# Nanobody design against an Actinomycetes carrier domain-containing protein

The target is a carrier domain-containing protein from Actinomycetes.

Target sequence: MDATTANDLSSKVLATVITAVQRVYSGEVDENLDLIAAGFDSLSSMELTTILEQELGVDCTLADIFDTTSLVELADLLVQRINEAGNR

Starting nanobody, numbered sequentially along the chain: QVQLQESGGGSVQPGGSLTLSCAASGYGQRILVMGWFRQAPGKENEGVAAIDWVINKPTYADSVKGRFTISRDNAKDTVYLRMNSLKPEDTAIYYCASIREDYGTGEQHKYWGQGTQVTVSS

Structure prediction before any mutation:
Amino acid sequence: MDATTANDLSSKVLATVITAVQRVYSGEVDENLDLIAAGFDSLSSMELTTILEQELGVDCTLADIFDTTSLVELADLLVQRINEAGNR
Amino acid sequence: QVQLQESGGGSVQPGGSLTLSCAASGYGQRILVMGWFRQAPGKENEGVAAIDWVINKPTYADSVKGRFTISRDNAKDTVYLRMNSLKPEDTAIYYCASIREDYGTGEQHKYWGQGTQVTVSS
């Protein structure tokens, strides 16, 4: 995967994460949002992980929500999973 | 194989009550969260209520607070949704969902039931 293609995926995944968070969270959303500090609970986390799995086609777990401190970090984790799922 | 079995759906008049239940089965995992989602015709799937299984803490969507109560029977791995003061807007297919963790690996898995219809009409 060349650098241009990798940047496109990262940007697309980050945009998808931001949009998904906006669907379940009423506050301001930017790439630095810490979901746990923002007050995500069991219901919001289940909602968000479900949206992300549907949109991106890879697993997203509660641990992913709880262990990341920004949407950039969450997006990078999901990019890595998309790349691993790509099987070559 | 883990399965979720929902029951308790049906038809009621506005102001009526129903209780949904969902029993989880399977071995080698612990339940982390169970909850209920719903999908009305032409609408997106939305979360209704969830309960953190470890600390027994319920959470609700704003649209159902004060009317719905989620609870669990830990011995039976069963979650309940008591729905009171039902409105036509509550009409939907209700899906049970569970997040579970493998004892050995710690991997997390999400499971969905097949859904149960709730209809509220005058």
């Amino acid at each position: 995967m060349d650098a241009t293609t990798a940047n496109d995926l990262s940007s697309k995944v980050l945009a998808t994460v931001i949009t998904a968070v906006q669907r379940v969270y009423s506050g301001e959303v930017d790439e630095n949002l810490d979901l746990i500090a923002a007050g995500f609970d069991s219901l919001s986390s289940m909602e968000l992980t479900t949206i992300l799995e549907q949109e991106l086609g890879v697993d997203c777990t509660l641990a992913d929500i709880f262990d990341t401190t920004s949407l950039v970090e969450l997006a990078d984790l999901l990019v890595q999973r998309i790349n691993e799922a790509g099987n070559r | 194989q883990v399965q979720l079995q929902e029951s308790g759906g049906g038809s009621v008049q506005p102001g009526g009550s129903l209780t949904l239940s969902c029993a989880a089965s399977g071995y080698g995992q612990r339940i982390l969260v169970m909850g209920w989602f719903r999908q009305a015709p032409g609408k997106e799937n939305e979360g209704v209520a969830a309960i953190d299984w470890v600390i027994n803490k319920p959470t609700y969507a704003d649209s159902v607070k004060g009317r719905f109560t989620i609870s669990r029977d830990n011995a039976k791995d069963t979650v309940y949704l008591r729905m009171n003061s039902l409105k036509p807007e509550d009409t939907a297919i209700y899906y049970c969902a569970s997040i579970r963790e493998d004892y050995g690996t710690g991997e997390q898995h999400k499971y969905w039931g097949q859904g149960t219809q709730v209809t509220v009409s005058s």

No experiment stands behind the structures or binding outcomes below; all are computed predictions.

## 1. T59→Y

The T59→Y edit is predicted to spare affinity for the target. In CDR2 of the binder, T59 rests against target D41 and L43. Tyrosine keeps D41 but trades L43 for S42. Elsewhere, binder A50 loses S42 and binder Q108 gains packing with target A63. The ring seems to redistribute contact with little net benefit, so the starting design remains the template for further edits.

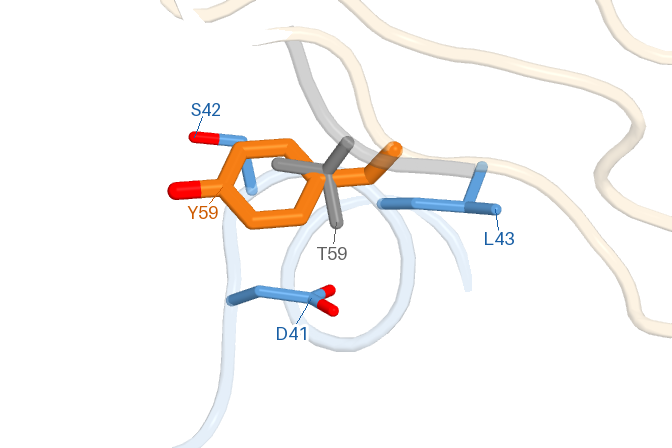
T59→Y beside target D41, S42 and L43, with the old side chain gray, the new one orange and target residues blue. Only one of the repeated predictions is pictured each time, with dashes for its possible hydrogen bonds; a bond that most other predictions lack is treated as absent in the text.

## 2. Y103→L and K110→L

As modelled, Y103→L with K110→L is a non-event for binding. Both lie in CDR3, where position 103 makes no lasting target contact as either residue. Binder K110 hydrogen-bonds to target T49 and T50 and forms a salt bridge with E53, whereas leucine only leans on T50. Binder T59 also swaps packing against target L43 for a hydrogen bond to its backbone.

The lysine's polar bonds appear dispensable here, perhaps because water competes for them. Neither edit is kept.

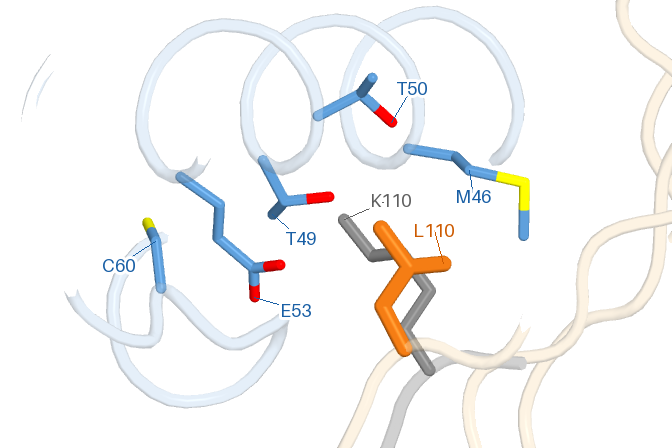
K110→L with target T49, T50 and E53.

## 3. A97→P and Q108→K

For A97→P with Q108→K, the predicted effect on binding is unfavorable. In the template's CDR3, A97 grazes target M46, while Q108 lies against target T61 and hydrogen-bonds to the backbone of L62 and A63.

The mutant cannot be placed reliably on the target. Proline may distort the base of the loop, and lysine's side chain cannot accept hydrogen bonds as glutamine's can. Either could be responsible, and both are dropped.

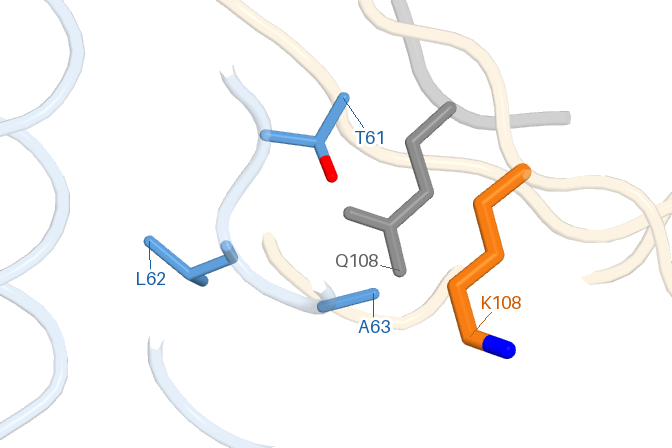
Q108→K with target T61, L62 and A63.

## 4. A50→G and D52→E

The A50→G and D52→E edits together compromise predicted affinity. In CDR2, the methyl group of A50 sits against target S42 and L43, and D52 just brushes S42. Glycine removes that methyl and loosens the backbone, while glutamate pushes the negative charge farther out. With no dependable model of the complex, the two effects cannot be separated. The template stands.

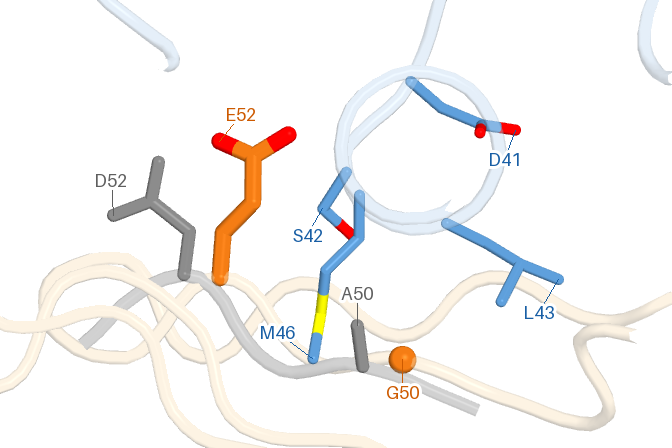
A50→G and D52→E with target S42, L43 and M46.

## 5. V33→I and K110→W

By prediction, V33→I with K110→W is a loss for binding. V33, in CDR1, contacts target S42 and M46, and binder K110 makes its polar bonds to target T49, T50 and E53. The mutant's position on the target is uncertain.

Since the leucine mutant tolerates losing those bonds, crowding seems a likelier cause, from either the large indole or the extra carbon at position 33. Both edits are discarded.

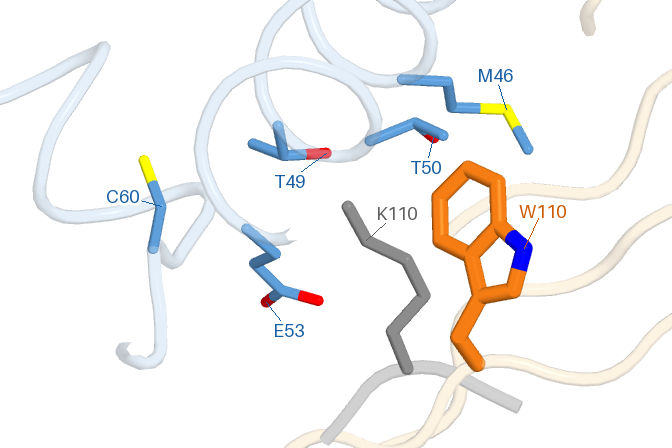
K110→W with target T49, T50 and E53.

## 6. A97→V and I99→V

For A97→V with I99→V, the computed effect on binding is favorable. Valine at binder position 97 turns alanine's glancing contact with target M46 into real packing. Nearby in CDR3, V99 is smaller than isoleucine yet still reaches target M46 and L62.

The pair may fit more evenly around the hydrophobic methionine, though neither edit can be credited alone. This mutant becomes the template.

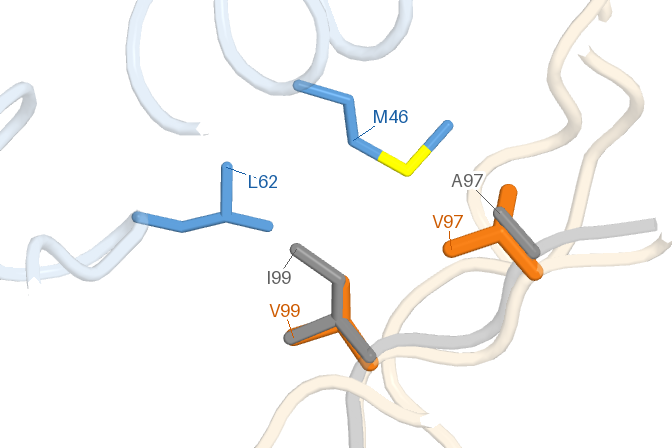
I99→V and A97→V with target M46 and L62.

## 7. V33→L

The V33→L edit is expected to weaken affinity for the target. In the current template, binder V33 touches target S42, M46 and L62. Leucine holds on to S42 and M46 but loses L62.

Both side chains are hydrophobic, so shape is the probable issue. A compact valine seems to suit this space better than a longer residue, which also fits the earlier isoleucine mutant. V33 stays.

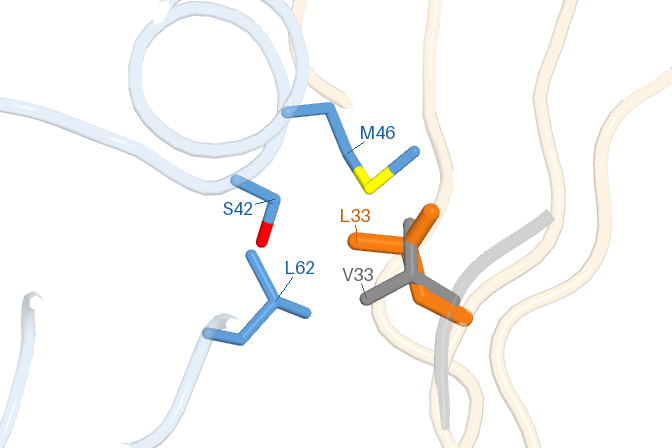
V33→L with target S42, M46 and L62.

## 8. A50→G and D52→G

In the model, A50→G with D52→G is a large loss for binding. The edits remove the binder's methyl against target S42 and L43 and its aspartate at the edge of S42, and no trustworthy bound arrangement emerges.

Glycines this close together may leave CDR2 too flexible as well as stripping its surface. A50→G is shared with mutant 4, but is not tested alone. The template is unchanged.

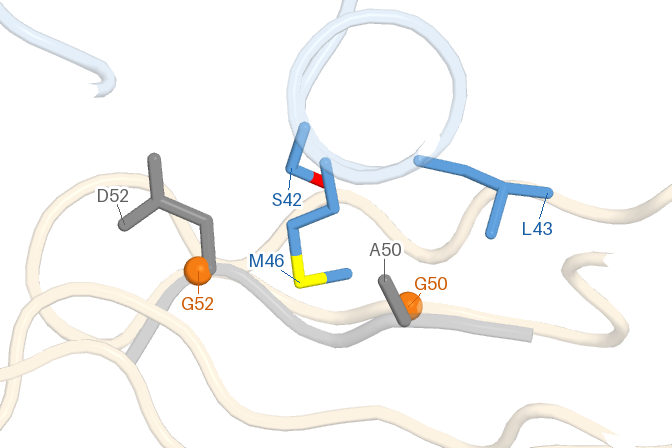
A50→G and D52→G with target S42, L43 and M46.

## 9. A50→R and T59→N

For A50→R with T59→N, the predicted effect on binding is strongly unfavorable. In the template, binder A50 meets target S42 and L43, while binder T59 touches target D41 and hydrogen-bonds to the L43 backbone.

The mutant has no convincing placement. A long, charged arginine plausibly fits badly against the target's leucine, although the asparagine may contribute. Neither is carried forward.

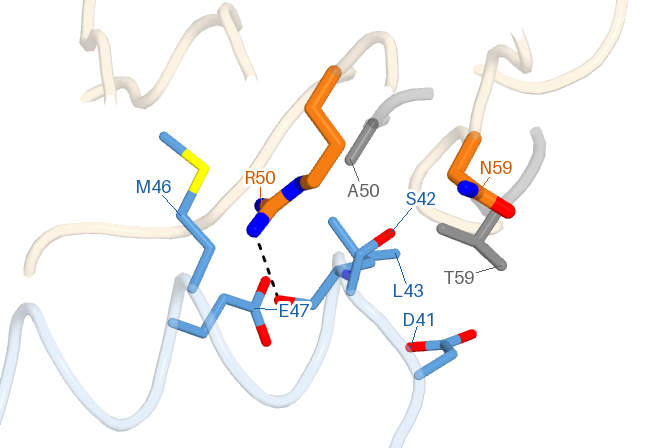
A50→R and T59→N with target D41, S42 and L43.

## 10. D52→Y and K110→H

The D52→Y and K110→H edits sharply compromise predicted affinity. A bulky ring replaces the small binder aspartate beside target S42. Histidine, shorter than lysine and mostly uncharged, is a poor substitute in the salt bridge to target E53.

The complex cannot be modelled with confidence. Given the leucine result, lost charge at 110 is unlikely to be the whole explanation, and either ring may fit poorly. The template keeps D52 and K110.

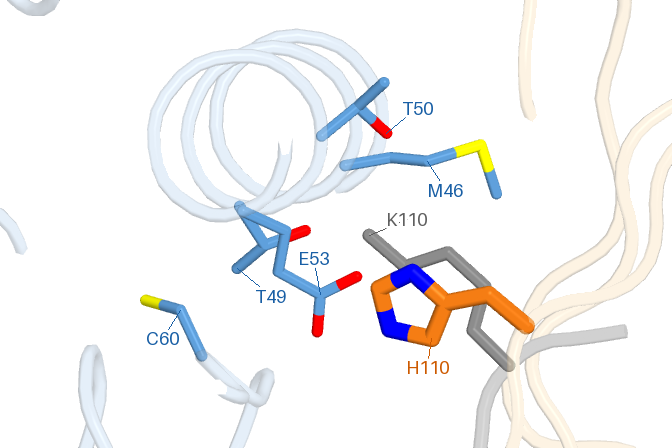
K110→H with target T49, T50 and E53.

## 11. Q108→E

As computed, Q108→E is a gain for binding. The binder's glutamate retains glutamine's hydrogen bonds to the backbone of target L62 and A63. It still lies against target T61, and its other packing shifts from A63 to L62.

The side chains have nearly the same shape, which points to charge: a carboxylate is likely a stronger partner for backbone NH groups than a neutral amide is. E108 joins the template.

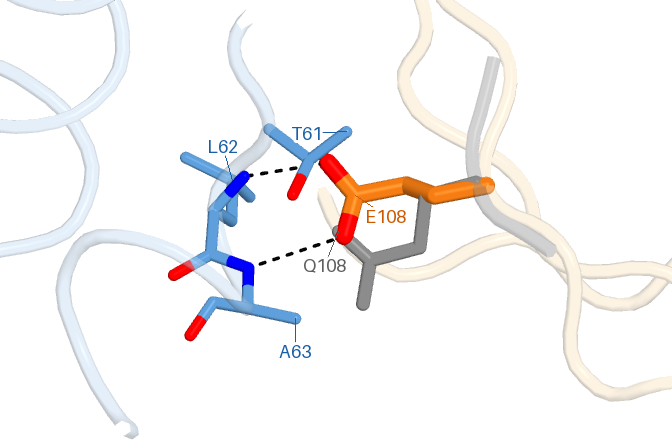
Q108→E with target T61, L62 and A63.

## 12. T59→F and S98→T

For T59→F with S98→T, the modelled effect on binding is favorable. Binder T59 touches only target D41 in this template, and phenylalanine covers both D41 and S42. Binder D52 gains a hydrogen bond to S42 as binder A50 loses contact with it. Position 98, in CDR3, has no persistent target contact before or after.

The ring may help by covering more surface. However, tyrosine reaches the same residues in mutant 1 without a predicted gain, so an indirect contribution from T98 remains possible. Both edits enter the template.

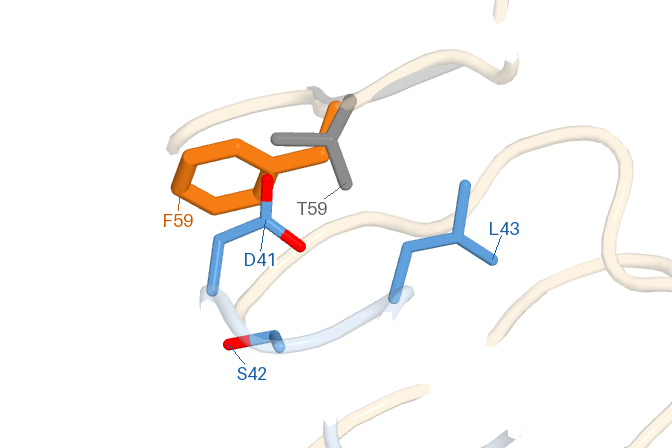
T59→F with target D41, S42 and L43.

## 13. A50→E and E108→I

The A50→E and E108→I edits are predicted to cut affinity severely. The first puts a charge where the binder's alanine meets hydrophobic target L43. The second removes the carboxylate that bonds to the backbone of target L62 and A63, and an isoleucine side chain cannot form hydrogen bonds.

No reliable complex is obtained, and either mismatch could account for that. Both edits are set aside.

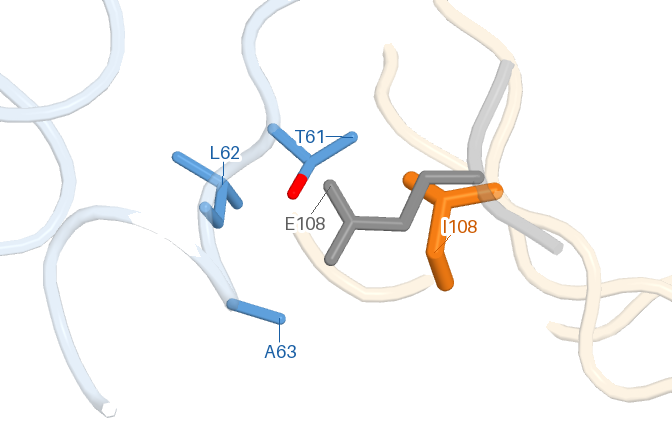
E108→I laid onto the template's pose, with target T61, L62 and A63.

## 14. E108→S

By prediction, E108→S is a major loss for binding. Binder E108 nestles against target T61 and L62 and bonds to the backbone of L62 and A63. Serine keeps only a faint contact with T61.

This single edit isolates the importance of position 108. Polarity alone is apparently not enough, since the side chain must also reach the target backbone. E108 is retained.

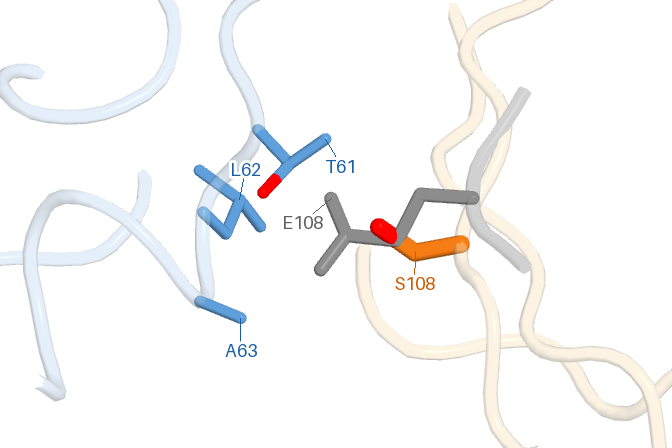
E108→S with target T61, L62 and A63.

## 15. A50→L and V97→A

For A50→L with V97→A, the expected effect on binding is neutral. Binder L50 extends alanine's contact with target L43 to S42 and M46, while binder V33 loses those latter residues and A97 only skims M46. Binder K110 gives up its hydrogen bond to target T50, but gains one to the C60 backbone and settles against T49 and E53.

Position 50 can therefore take a larger hydrophobic residue, at least alongside A97, though it seems mainly to take over V33's contacts. The template stays as it is.

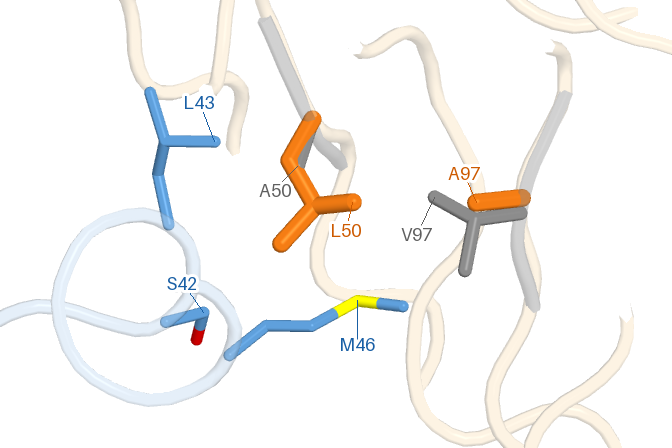
A50→L and V97→A with target S42, L43 and M46.

## 16. V97→A and R100→Q

The V97→A and R100→Q edits spare predicted affinity. Alanine again reduces the binder's contact with target M46 to a light touch, and CDR3 position 100 has no stable target partner as either residue. Binder K110 rearranges as in mutant 15, losing its bond to target T50 while gaining packing at T49 and E53 and a bond to the C60 backbone.

That shift may offset the lost packing, or V97 may matter little in this template. Neither edit is adopted.

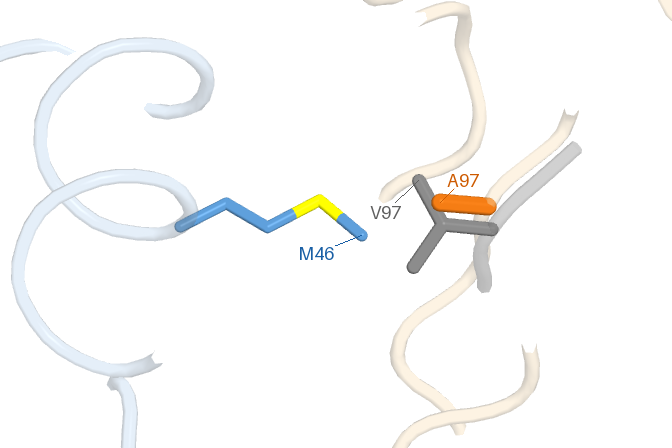
V97→A with target M46.

## 17. N56→D

As modelled, N56→D makes no real difference to binding. This CDR2 position has no sustained contact with the target as asparagine or aspartate. The new charge probably lies too far from the interface to matter, and the template keeps N56.

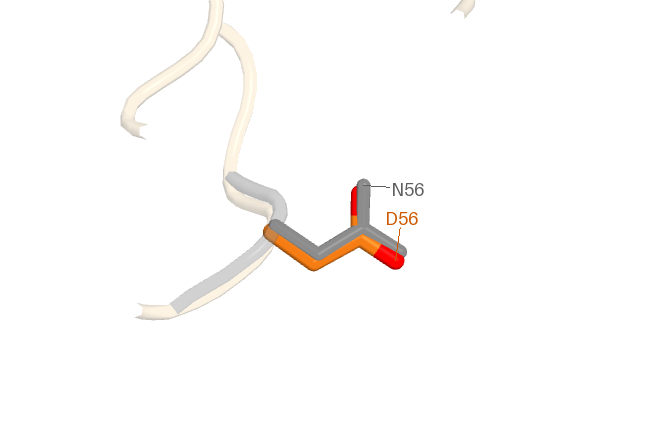
N56→D, with no target residue close enough to be drawn.

## 18. V54→D

For V54→D, the predicted effect on binding is neutral. Neither side chain at this CDR2 position consistently engages the target. Exchanging a hydrophobic residue for an acid is tolerated, presumably because it faces solvent. The template keeps V54.

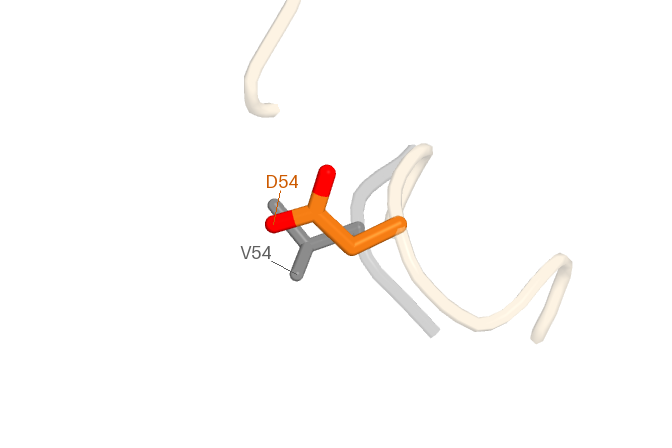
V54→D, with no target residue close enough to be drawn.

## Final design and what the target favors

The best design overall is mutant 12, which carries T59→F, A97→V, S98→T, I99→V and Q108→E. It is predicted to bind far better than the starting nanobody, and its interface is modelled with confidence.

Final sequence: QVQLQESGGGSVQPGGSLTLSCAASGYGQRILVMGWFRQAPGKENEGVAAIDWVINKPFYADSVKGRFTISRDNAKDTVYLRMNSLKPEDTAIYYCVTVREDYGTGEEHKYWGQGTQVTVSS

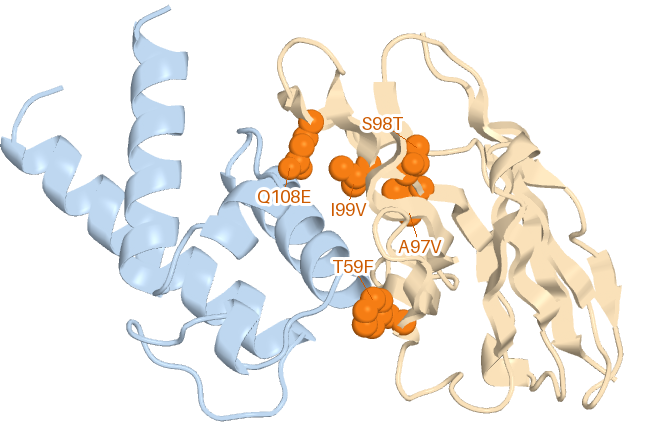
The final complex, with the target pale blue, the binder pale orange and side chains that differ from the start as orange spheres.

The predictions favor a close hydrophobic fit around M46, on a helical part of the target. Binder V33, V97, V99 and framework F37 surround it, with V99 also reaching target L62. Valine is preferred to leucine at 33, while 97 appears to tolerate alanine.

The clearest preference is at binder position 108, where glutamate bonds to the backbone of target L62 and A63. Glutamine is predicted to be weaker there, and serine much weaker.

Around target D41, S42 and L43, the favored CDR2 combines F59, a hydrogen-bonding D52 and a nonpolar residue at 50. Binder K110 pairs with target T49, T50 and E53, although leucine seems acceptable in its place. The framework adds contacts that no edit tests: binder E44 forms a salt bridge with target R23, the binder G47 backbone bonds to target E47, and binder W112 rests on target T50. Binder positions 54, 56, 100 and 103 tolerate the changes tried.

The predictions argue against shortening the side chain at 108 or lengthening it at 33. Evidence from paired edits, which is less certain, also disfavors glycine or a charge at 50, replacing D52, proline at 97, lysine or isoleucine at 108, and aromatic rings at 110.